Reading an interface, one mutation at a time: a nanobody on ribose 5-phosphate isomerase B

Target, ribose 5-phosphate isomerase B from bacteria: MRVAIGADHAGFALKRELAAYVRSLNHEVLDLGTHTEDPVDYTDYAEAAGRAILEGRSERGLLICGSGVGACVAANKLPGIRAGLCHDPYSARQGVEHDDMNVLVLGARVIGPALAQELVRIYLQASFSREERHRRRLEKVKALEKRFSPSSTLLTVER

Starting binder, a nanobody: QVQLQESGGGLVQPGGSLRLSCAASGSVTNIGRMGWYRQDPGKGRELVALILRTGTLVYAGSVKGRFTISRDNAKNTVYLEMSSLKPEDTAVYYCNALQLLRGTDDAEFWGQGTQVTVSS

Predicted complex (target, then binder):
Amino acid sequence: MRVAIGADHAGFALKRELAAYVRSLNHEVLDLGTHTEDPVDYTDYAEAAGRAILEGRSERGLLICGSGVGACVAANKLPGIRAGLCHDPYSARQGVEHDDMNVLVLGARVIGPALAQELVRIYLQASFSREERHRRRLEKVKALEKRFSPSSTLLTVER
Amino acid sequence: QVQLQESGGGLVQPGGSLRLSCAASGSVTNIGRMGWYRQDPGKGRELVALILRTGTLVYAGSVKGRFTISRDNAKNTVYLEMSSLKPEDTAVYYCNALQLLRGTDDAEFWGQGTQVTVSS
């Protein structure tokens, strides 16, 4: 699949390693930056990753920042984006399988590169389970999103 | 090279329905999205609806709940079911596709457009 990858300055080095790792797993990378030493805001990369997915340029996203908390919050403001801050194998897998998570967020100040590679592999190998229980709950999440975003709502329907 | 052919436009009364079709031909591999944009004279093209390779559907807020996009992969065809049509929906509707190429030099393709007119 094609994976959109973004990072601020704190995540730049880990982004570089993870981009190479994702390519080694036979996935394509859309590298959103940062590409320069200029100061950047994590919200810009969260938006870029979300737009890449919603515009059909990428299937999934990966965001790397200092803690990842702010990037995760920001990404979830885009209708149709389901971002998870996951620093353990269970959450990285279950987020995809049960909740159709489409953006993984990592904190470069929280985990090292070996664990980050493992989490990315698990995340990219997982698929949404499509079981009726999980589909029903996902539709409730989408309905909540619709209800609170009336003027610019993006709709997500999984088939 | 991808070629897009729209059909199904026409004149309809307010509250009516139409179904647009867009058939893709040529090198139809690795398409990241297909969908519909619309344009009033003298204005830019506005998103109406997209269907992504993942199956995700994206709608403009102005058509939410009234329009439904769908895809027939066997025919490389995308449909727009339009219901509860309003005079404001009058526009030329363009089919759009984005082909994902190596090195992220993605190619965008447009159909020639089909006129939809909603008038009493």

Numbering is sequential along each chain. Every structure and every outcome here is a computer prediction; none has been tested at the bench.

The site on the target is mixed. A strand region offers Arg2, Glu28, Val29, Leu30 and Asp31; nearby lie Leu54, Glu55, Gly56, Arg57 and Glu59, and a stretch near the end of the chain runs from Ser149 to Arg159. So there are acids, bases and a few greasy side chains. In the starting model, the binder's CDR2 places Leu52 on the target's Leu54 and Gly56, and pairs Arg53 with the target's Glu59. Its CDR1 residue Arg33 hydrogen-bonds to the backbone of the target's Glu55. In CDR3, Leu100 packs against the target's Arg2, Thr104 against Leu30, and Asp106 forms salt bridges with Arg2 and Arg57. Each candidate below is compared with the reference, the best design so far.

Introduced into this binder, Thr104Asp + Asp106Glu is predicted to be a setback for binding. In the reference, Thr104 packs on the target's Leu30 and Asp106 pairs with the target's Arg2 and Arg57. The model does not place the mutated complex reliably, so the new contacts cannot be read, nor can the blame be divided. The starting design remains the reference.

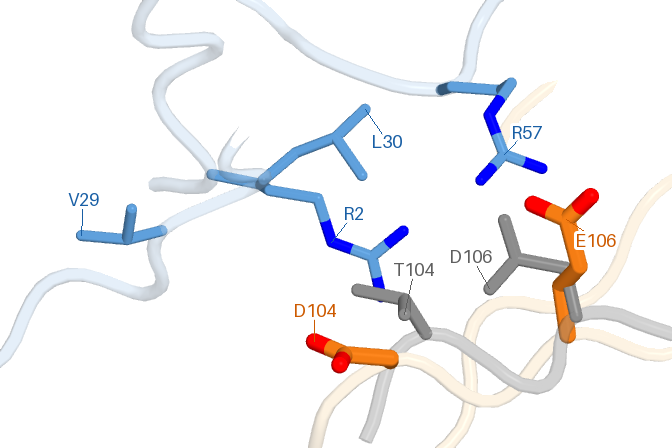
Close-up of Thr104Asp + Asp106Glu laid onto the earlier design's pose, with old side chains gray, new ones orange and the target's Arg2, Val29, Leu30 and Arg57 blue. In every panel, a dashed line is a polar contact in that particular model; the text counts only contacts that most of the models share.

Should Gly103Ala + Thr104Glu be made, recognition of the target is predicted to improve. Ala103 gains a backbone hydrogen bond to the target's Glu28, while Glu104 gives up Thr104's packing on Leu30 and settles on nothing in particular. The binder's Leu101 also loses its backbone hydrogen bond to the target's Arg2. This exchange of contacts does not clearly explain the gain. The pair is carried forward as the new reference.

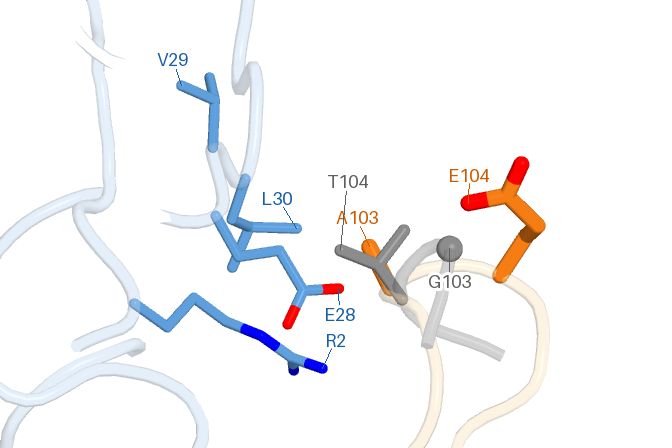
Close-up of Gly103Ala + Thr104Glu, with the old binder laid onto the new pose and the target's Arg2, Glu28, Val29 and Leu30 shown.

For Asp106Glu, now made alone, the predicted outcome is a gain of affinity. In the reference, Asp106 pairs only with the target's Arg2; Glu106 pairs with both Arg2 and Arg57 and packs on Arg57. The likely reason is reach: the charge is the same, but the side chain is longer. Nearby, Glu104 now forms a salt bridge with the target's Arg23 and packs on Leu30, and Leu100 touches Arg57, though Ala103 loses its bond to Glu28. Glu106 joins the reference.

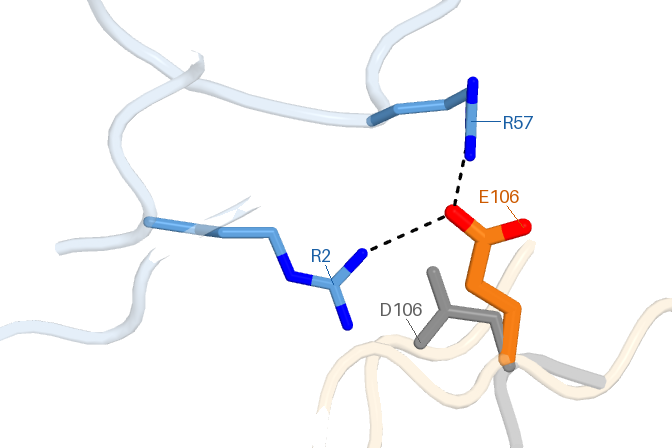
Close-up of Asp106Glu, with the target's Arg2 and Arg57.

The sequence containing Thr29Phe + Ala103Gly is predicted to bind the target more loosely. Phe29, in CDR1, finds no lasting partner on the target, just as Thr29 had none. Gly103 recovers a backbone hydrogen bond to the target's Glu28, which ought to help if anything. The contacts therefore leave the result unexplained, and the reference keeps Thr29 and Ala103.

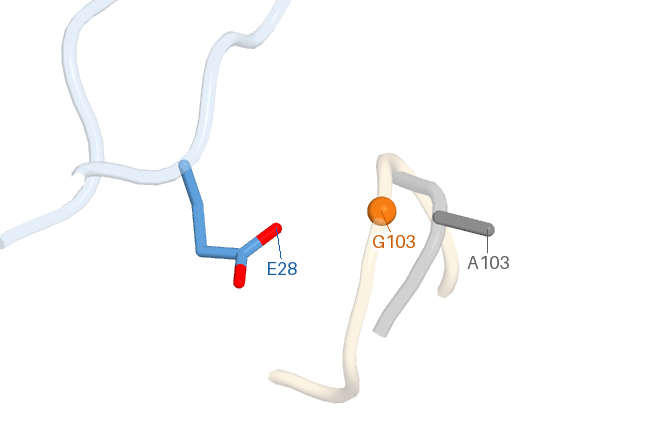
Close-up of Ala103Gly, with the target's Glu28.

Note on Thr54Gly + Leu100Val: predicted binding goes down, and by a lot. Thr54 packs on the target's Glu59 and bonds through its backbone to Arg159; Leu100 lies on the target's Arg2 and Arg57. No trustworthy model of the new interface emerges. Both mutations shrink a side chain that touches the target, so lost packing is a reasonable suspect. The reference is unchanged.

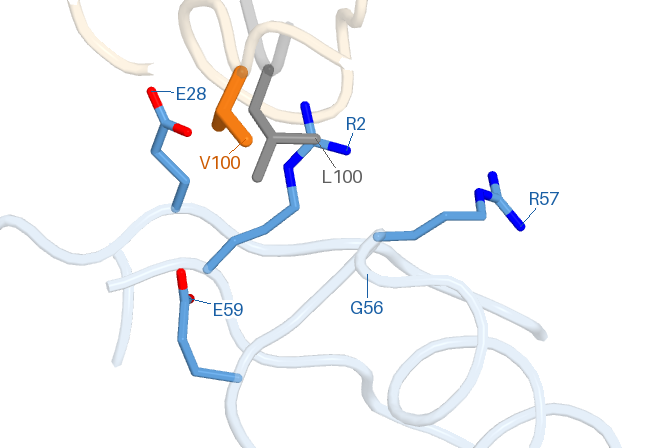
Close-up of Leu100Val laid onto the earlier design's pose, with the target's Arg2, Glu28, Gly56, Arg57 and Glu59.

Introduced into this binder, Leu52Tyr + Gly55Gln is predicted to be a severe setback for binding. Leu52 packs on the target's Leu54 and Gly56, and Gly55 only brushes the target's Glu158 and Arg159. The new arrangement is too uncertain to interpret. Both replacements are larger, and the surface may lack room for them. The reference stands.

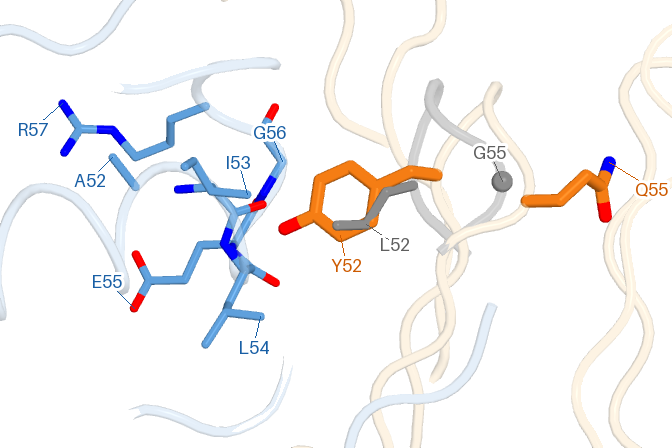
Close-up of Leu52Tyr + Gly55Gln laid onto the earlier design's pose, with the target's Ala52, Ile53, Leu54, Glu55, Gly56 and Arg57.

Should Thr56Asn + Tyr59Gly be made, recognition of the target is predicted to deteriorate sharply. Thr56 uses its side chain to hydrogen-bond with the target's Arg159. Tyr59 bonds through its backbone to the target's Thr156 and packs on Glu158. The mutated complex cannot be modelled dependably, but glycine has no side chain with which to replace that packing. Neither mutation is kept.

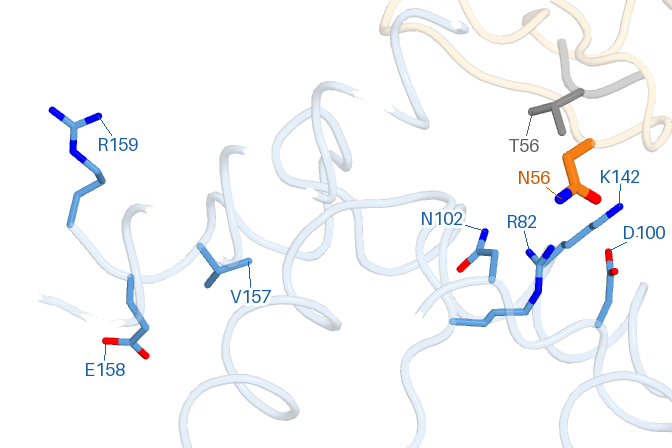
Close-up of Thr56Asn, with the target's Arg82, Asp100, Asn102, Lys142, Val157, Glu158 and Arg159.

For Gly32Ala + Val58Ile, the predicted outcome is a large loss of affinity. Gly32 sits close to the target's Gly56, and Val58 packs on the target's Leu155 and Val157. Each mutation adds a single carbon, so a tight fit is one possible explanation; with no dependable pose for the candidate, it stays tentative. The reference is retained.

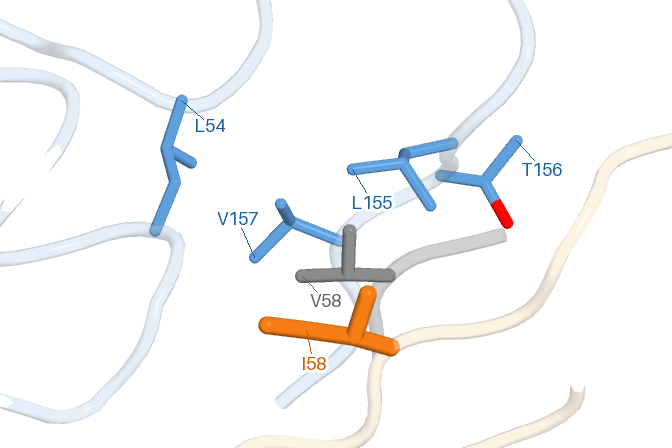
Close-up of Val58Ile, with the target's Leu54, Leu155, Thr156 and Val157.

The sequence containing Leu52Glu + Thr56Ser is predicted to bind the target far more loosely. Leu52 rests on the target's Leu54 and Gly56, and Thr56 hydrogen-bonds with the target's Arg159. The new contacts are unresolved. A charged glutamate is a poor match for greasy Leu54, which may account for part of the loss, though the pair is not separated. The reference does not move.

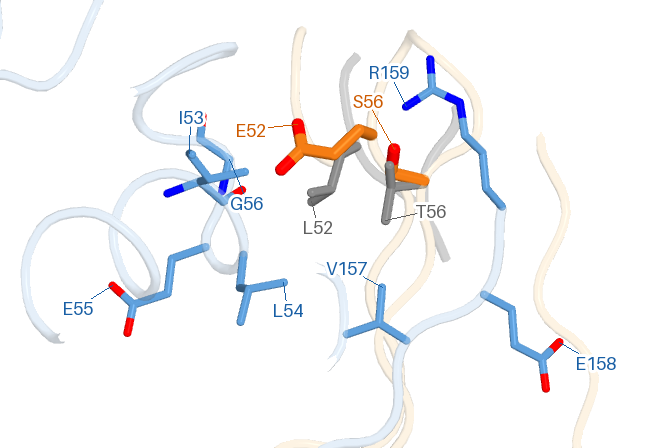
Close-up of Leu52Glu + Thr56Ser laid onto the earlier design's pose, with the target's Ile53, Leu54, Glu55, Gly56, Val157, Glu158 and Arg159.

Note on Arg53Phe + Arg102Asn: predicted binding goes down steeply. Arg53 forms a salt bridge with the target's Glu59, and Arg102 hovers near the target's Glu28. No clear pose replaces these. Both mutations remove a positive charge beside an acid, so lost electrostatic attraction is the likely cause. Both arginines stay in the reference.

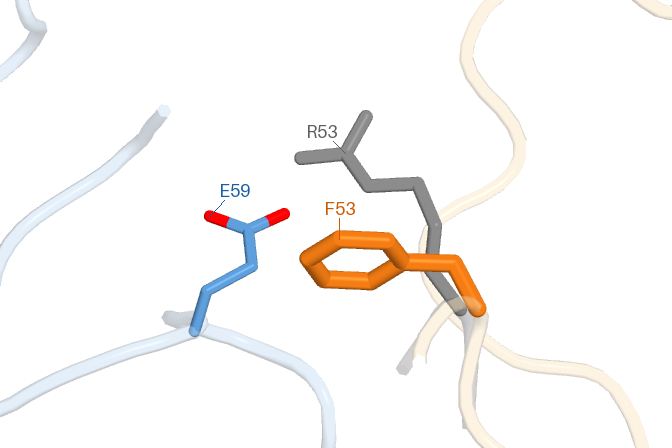
Close-up of Arg53Phe laid onto the earlier design's pose, with the target's Glu59.

Introduced into this binder, Ala103Gly + Asp105Gly is predicted to be an improvement for binding. Gly103 gains backbone hydrogen bonds to the target's Arg2 and Glu28. Gly105 keeps the backbone bond to Arg2 that Asp105 made, so that contact never needed the aspartate side chain. There is a price in CDR2, where Leu57 lets go of the target's Glu158 and Val58 of Leu155. Better backbone bonding in CDR3 may outweigh it. Both glycines enter the reference.

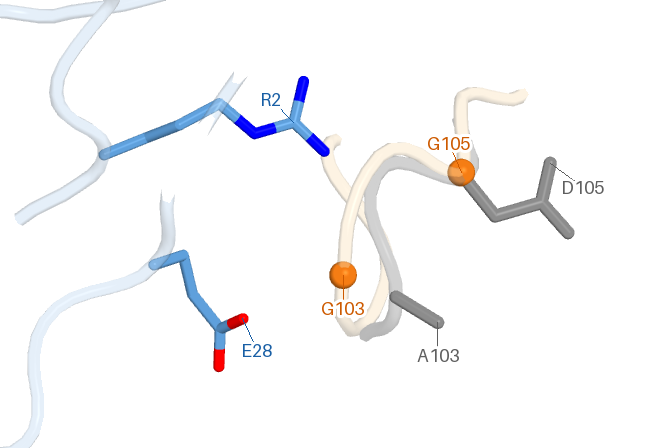
Close-up of Ala103Gly + Asp105Gly, with the target's Arg2 and Glu28.

Should Leu100Tyr + Glu104Asn be made, recognition of the target is predicted to deteriorate badly. Locally the new residues look well occupied: Tyr100 still packs on the target's Arg2 and Arg57 and adds a side-chain hydrogen bond to the backbone of Gly56, and Asn104, like Glu104, contacts Leu30 and bonds to the backbone of Asp31. But the whole pose shifts. Leu52 leaves the target's Leu54, Lys64 leaves Lys146, and Leu101 loses Arg2. Tyrosine's extra bulk may contribute. The reference is kept.

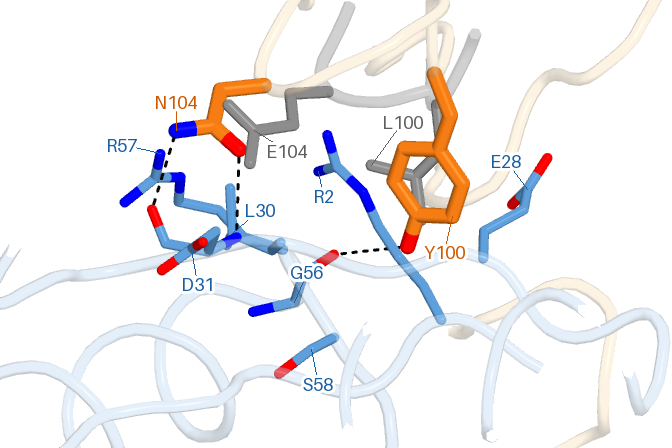
Close-up of Leu100Tyr + Glu104Asn, with the target's Arg2, Glu28, Leu30, Asp31, Gly56, Arg57 and Ser58.

For Leu52Phe + Glu104Met, the predicted outcome is a large loss of affinity. Leu52 packs on the target's Leu54; Glu104 packs on Leu30 and its side chain hydrogen-bonds to the backbone of Asp31. The candidate's own contacts remain unclear. Methionine can still pack but is poorly suited to replace that hydrogen bond, a plausible part of the loss. The reference stays put.

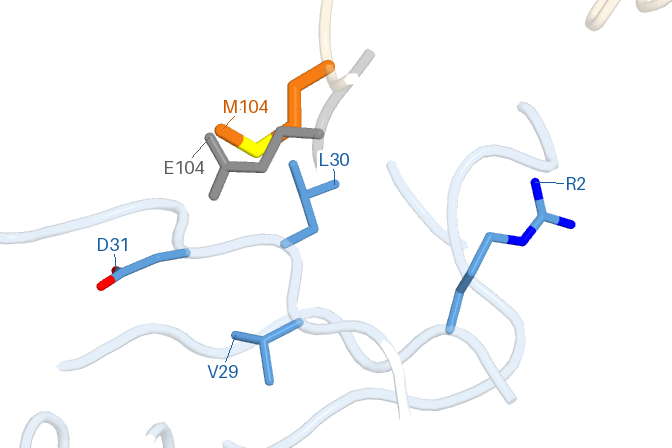
Close-up of Glu104Met, with the target's Arg2, Val29, Leu30 and Asp31.

The sequence containing Leu52Ile + Glu104Asn is predicted to bind the target much more loosely. Ile52 moves from the target's Leu54 to Gly56. Asn104 still packs on Leu30 but bonds to the backbone of Val29 instead of Asp31. Gly103 loses Arg2, and the binder's Arg33 ends up close to the target's Arg57, where like charges should repel. Leu57 does regain the target's Glu158, evidently not enough to compensate. Neither mutation is adopted.

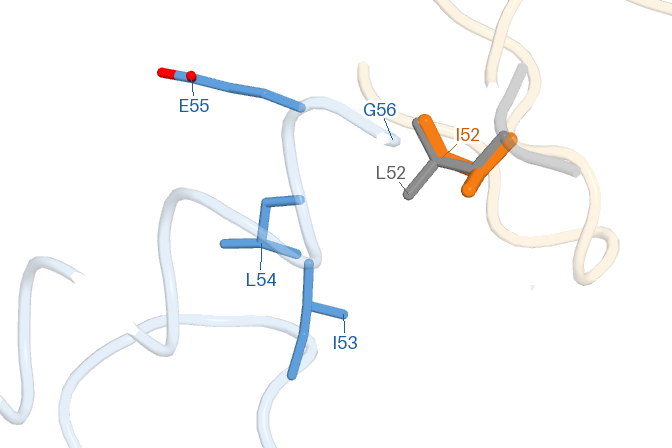
Close-up of Leu52Ile, with the target's Ile53, Leu54, Glu55 and Gly56.

Note on Arg102Gly + Glu106Asp: predicted binding goes down markedly. Arg102 lies near the target's Glu28, and Glu106 pairs with the target's Arg2 and Arg57. The new pose is not reliable. A shorter acid at 106 probably reaches the two arginines less well, in line with the earlier gain from Asp106Glu, but losing Arg102's charge may matter too. The reference holds.

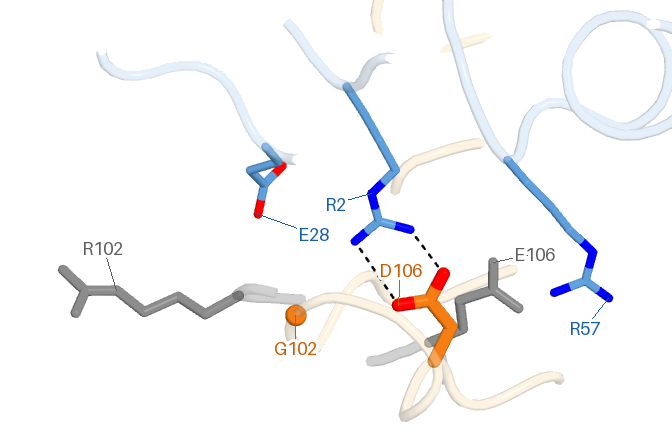
Close-up of Arg102Gly + Glu106Asp, with the target's Arg2, Glu28 and Arg57.

Introduced into this binder, Leu52Phe + Tyr59Gly is predicted to be a major setback for binding. Phe52 finds plenty to touch, packing on the target's Gly56, Ser58 and Glu59, while Gly59 loses the backbone bond Tyr59 made to Thr153. The pose shifts, and Arg53 gives up its salt bridge with the target's Glu59. Phenylalanine's larger ring may be what displaces its neighbor. The reference is unaltered.

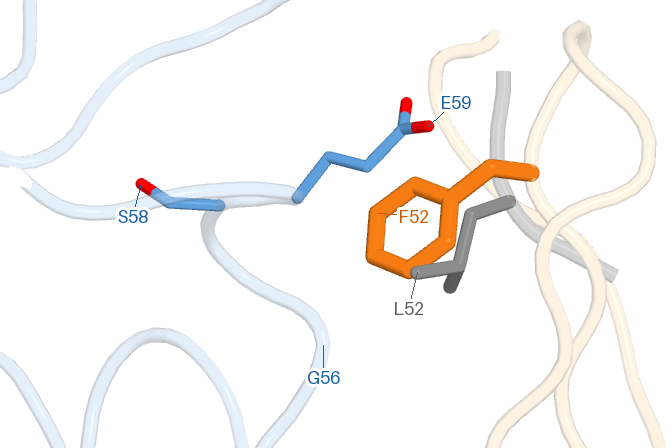
Close-up of Leu52Phe, with the old binder laid onto the new pose and the target's Gly56, Ser58 and Glu59.

Should Leu52Val + Leu98Arg be made, recognition of the target is predicted to deteriorate greatly. Leu52 packs on the target's Leu54, and Leu98 on the target's Arg57. The resulting interface cannot be pinned down. Arg98 would bring a positive charge towards Arg57, so repulsion is a likely contributor, alongside valine's smaller size. Both leucines remain.

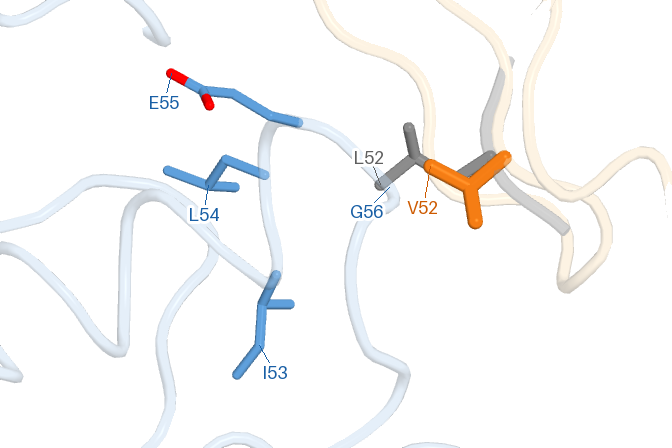
Close-up of Leu52Val laid onto the earlier design's pose, with the target's Ile53, Leu54, Glu55 and Gly56.

For Arg102Leu + Gly105Leu, the predicted outcome is a large loss of affinity. Arg102 sits near the target's Glu28, and Gly105 bonds through its backbone to Arg2. No dependable pose shows what replaces them. Leu102 lacks the charge that suits Glu28, and Leu105 adds bulk where there was none; either could hurt. The reference is not changed.

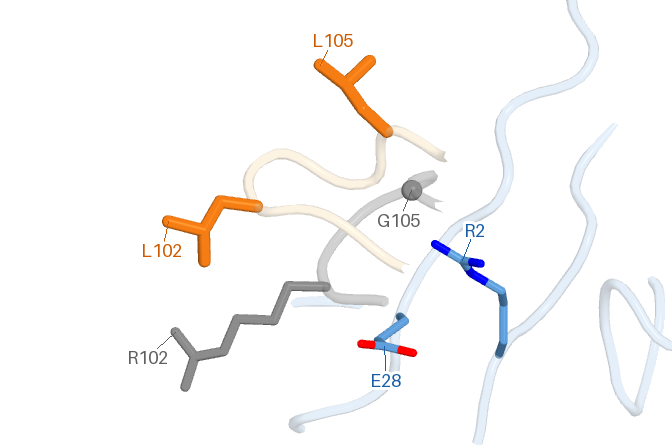
Close-up of Arg102Leu + Gly105Leu, with the target's Arg2 and Glu28.

The best design overall is therefore the reference set by Ala103Gly + Asp105Gly. Since position 103 has returned to glycine, it differs from the start by Thr104Glu + Asp105Gly + Asp106Glu, and it is predicted to bind far better than the start.

Best design: QVQLQESGGGLVQPGGSLRLSCAASGSVTNIGRMGWYRQDPGKGRELVALILRTGTLVYAGSVKGRFTISRDNAKNTVYLEMSSLKPEDTAVYYCNALQLLRGEGEAEFWGQGTQVTVSS

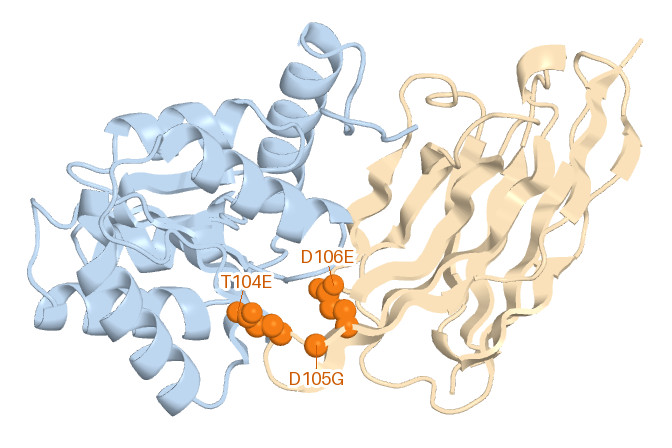
The whole final complex, with the target pale blue, the binder pale orange, and the side chains that differ from the start as orange spheres.

What does this target want from a binder? The predictions favor an acid facing the target's Arg2 and Arg57, and glutamate over aspartate at 106 is the one preference shown by a mutation made alone. At 104 they favor glutamate, which packs on Leu30 and bonds to the backbone of Asp31; aspartate, asparagine and methionine all accompany losses, though always with a partner mutation. At 103 and 105 they favor glycine, whose backbone bonds to Arg2, but the evidence is for the pair, and Ala103Gly beside Thr29Phe did not help.

Over the target's Leu54, position 52 calls for leucine: tyrosine, phenylalanine, glutamate, isoleucine and valine all come with large predicted losses, again in pairs. Leu100 and Leu98 suit the area around Arg57, and a positive charge at 98 is best avoided. Arginine is favored at 53, opposite Glu59, and probably at 102, near Glu28. Elsewhere in CDR2, Thr54, Thr56, Val58 and Tyr59 are safest left alone, as are the small Gly32 and Gly55, although no single mutation proves the point for any of them. The broader lesson is that a new side chain can find contacts of its own and still be predicted to weaken binding if it shifts the rest of the interface.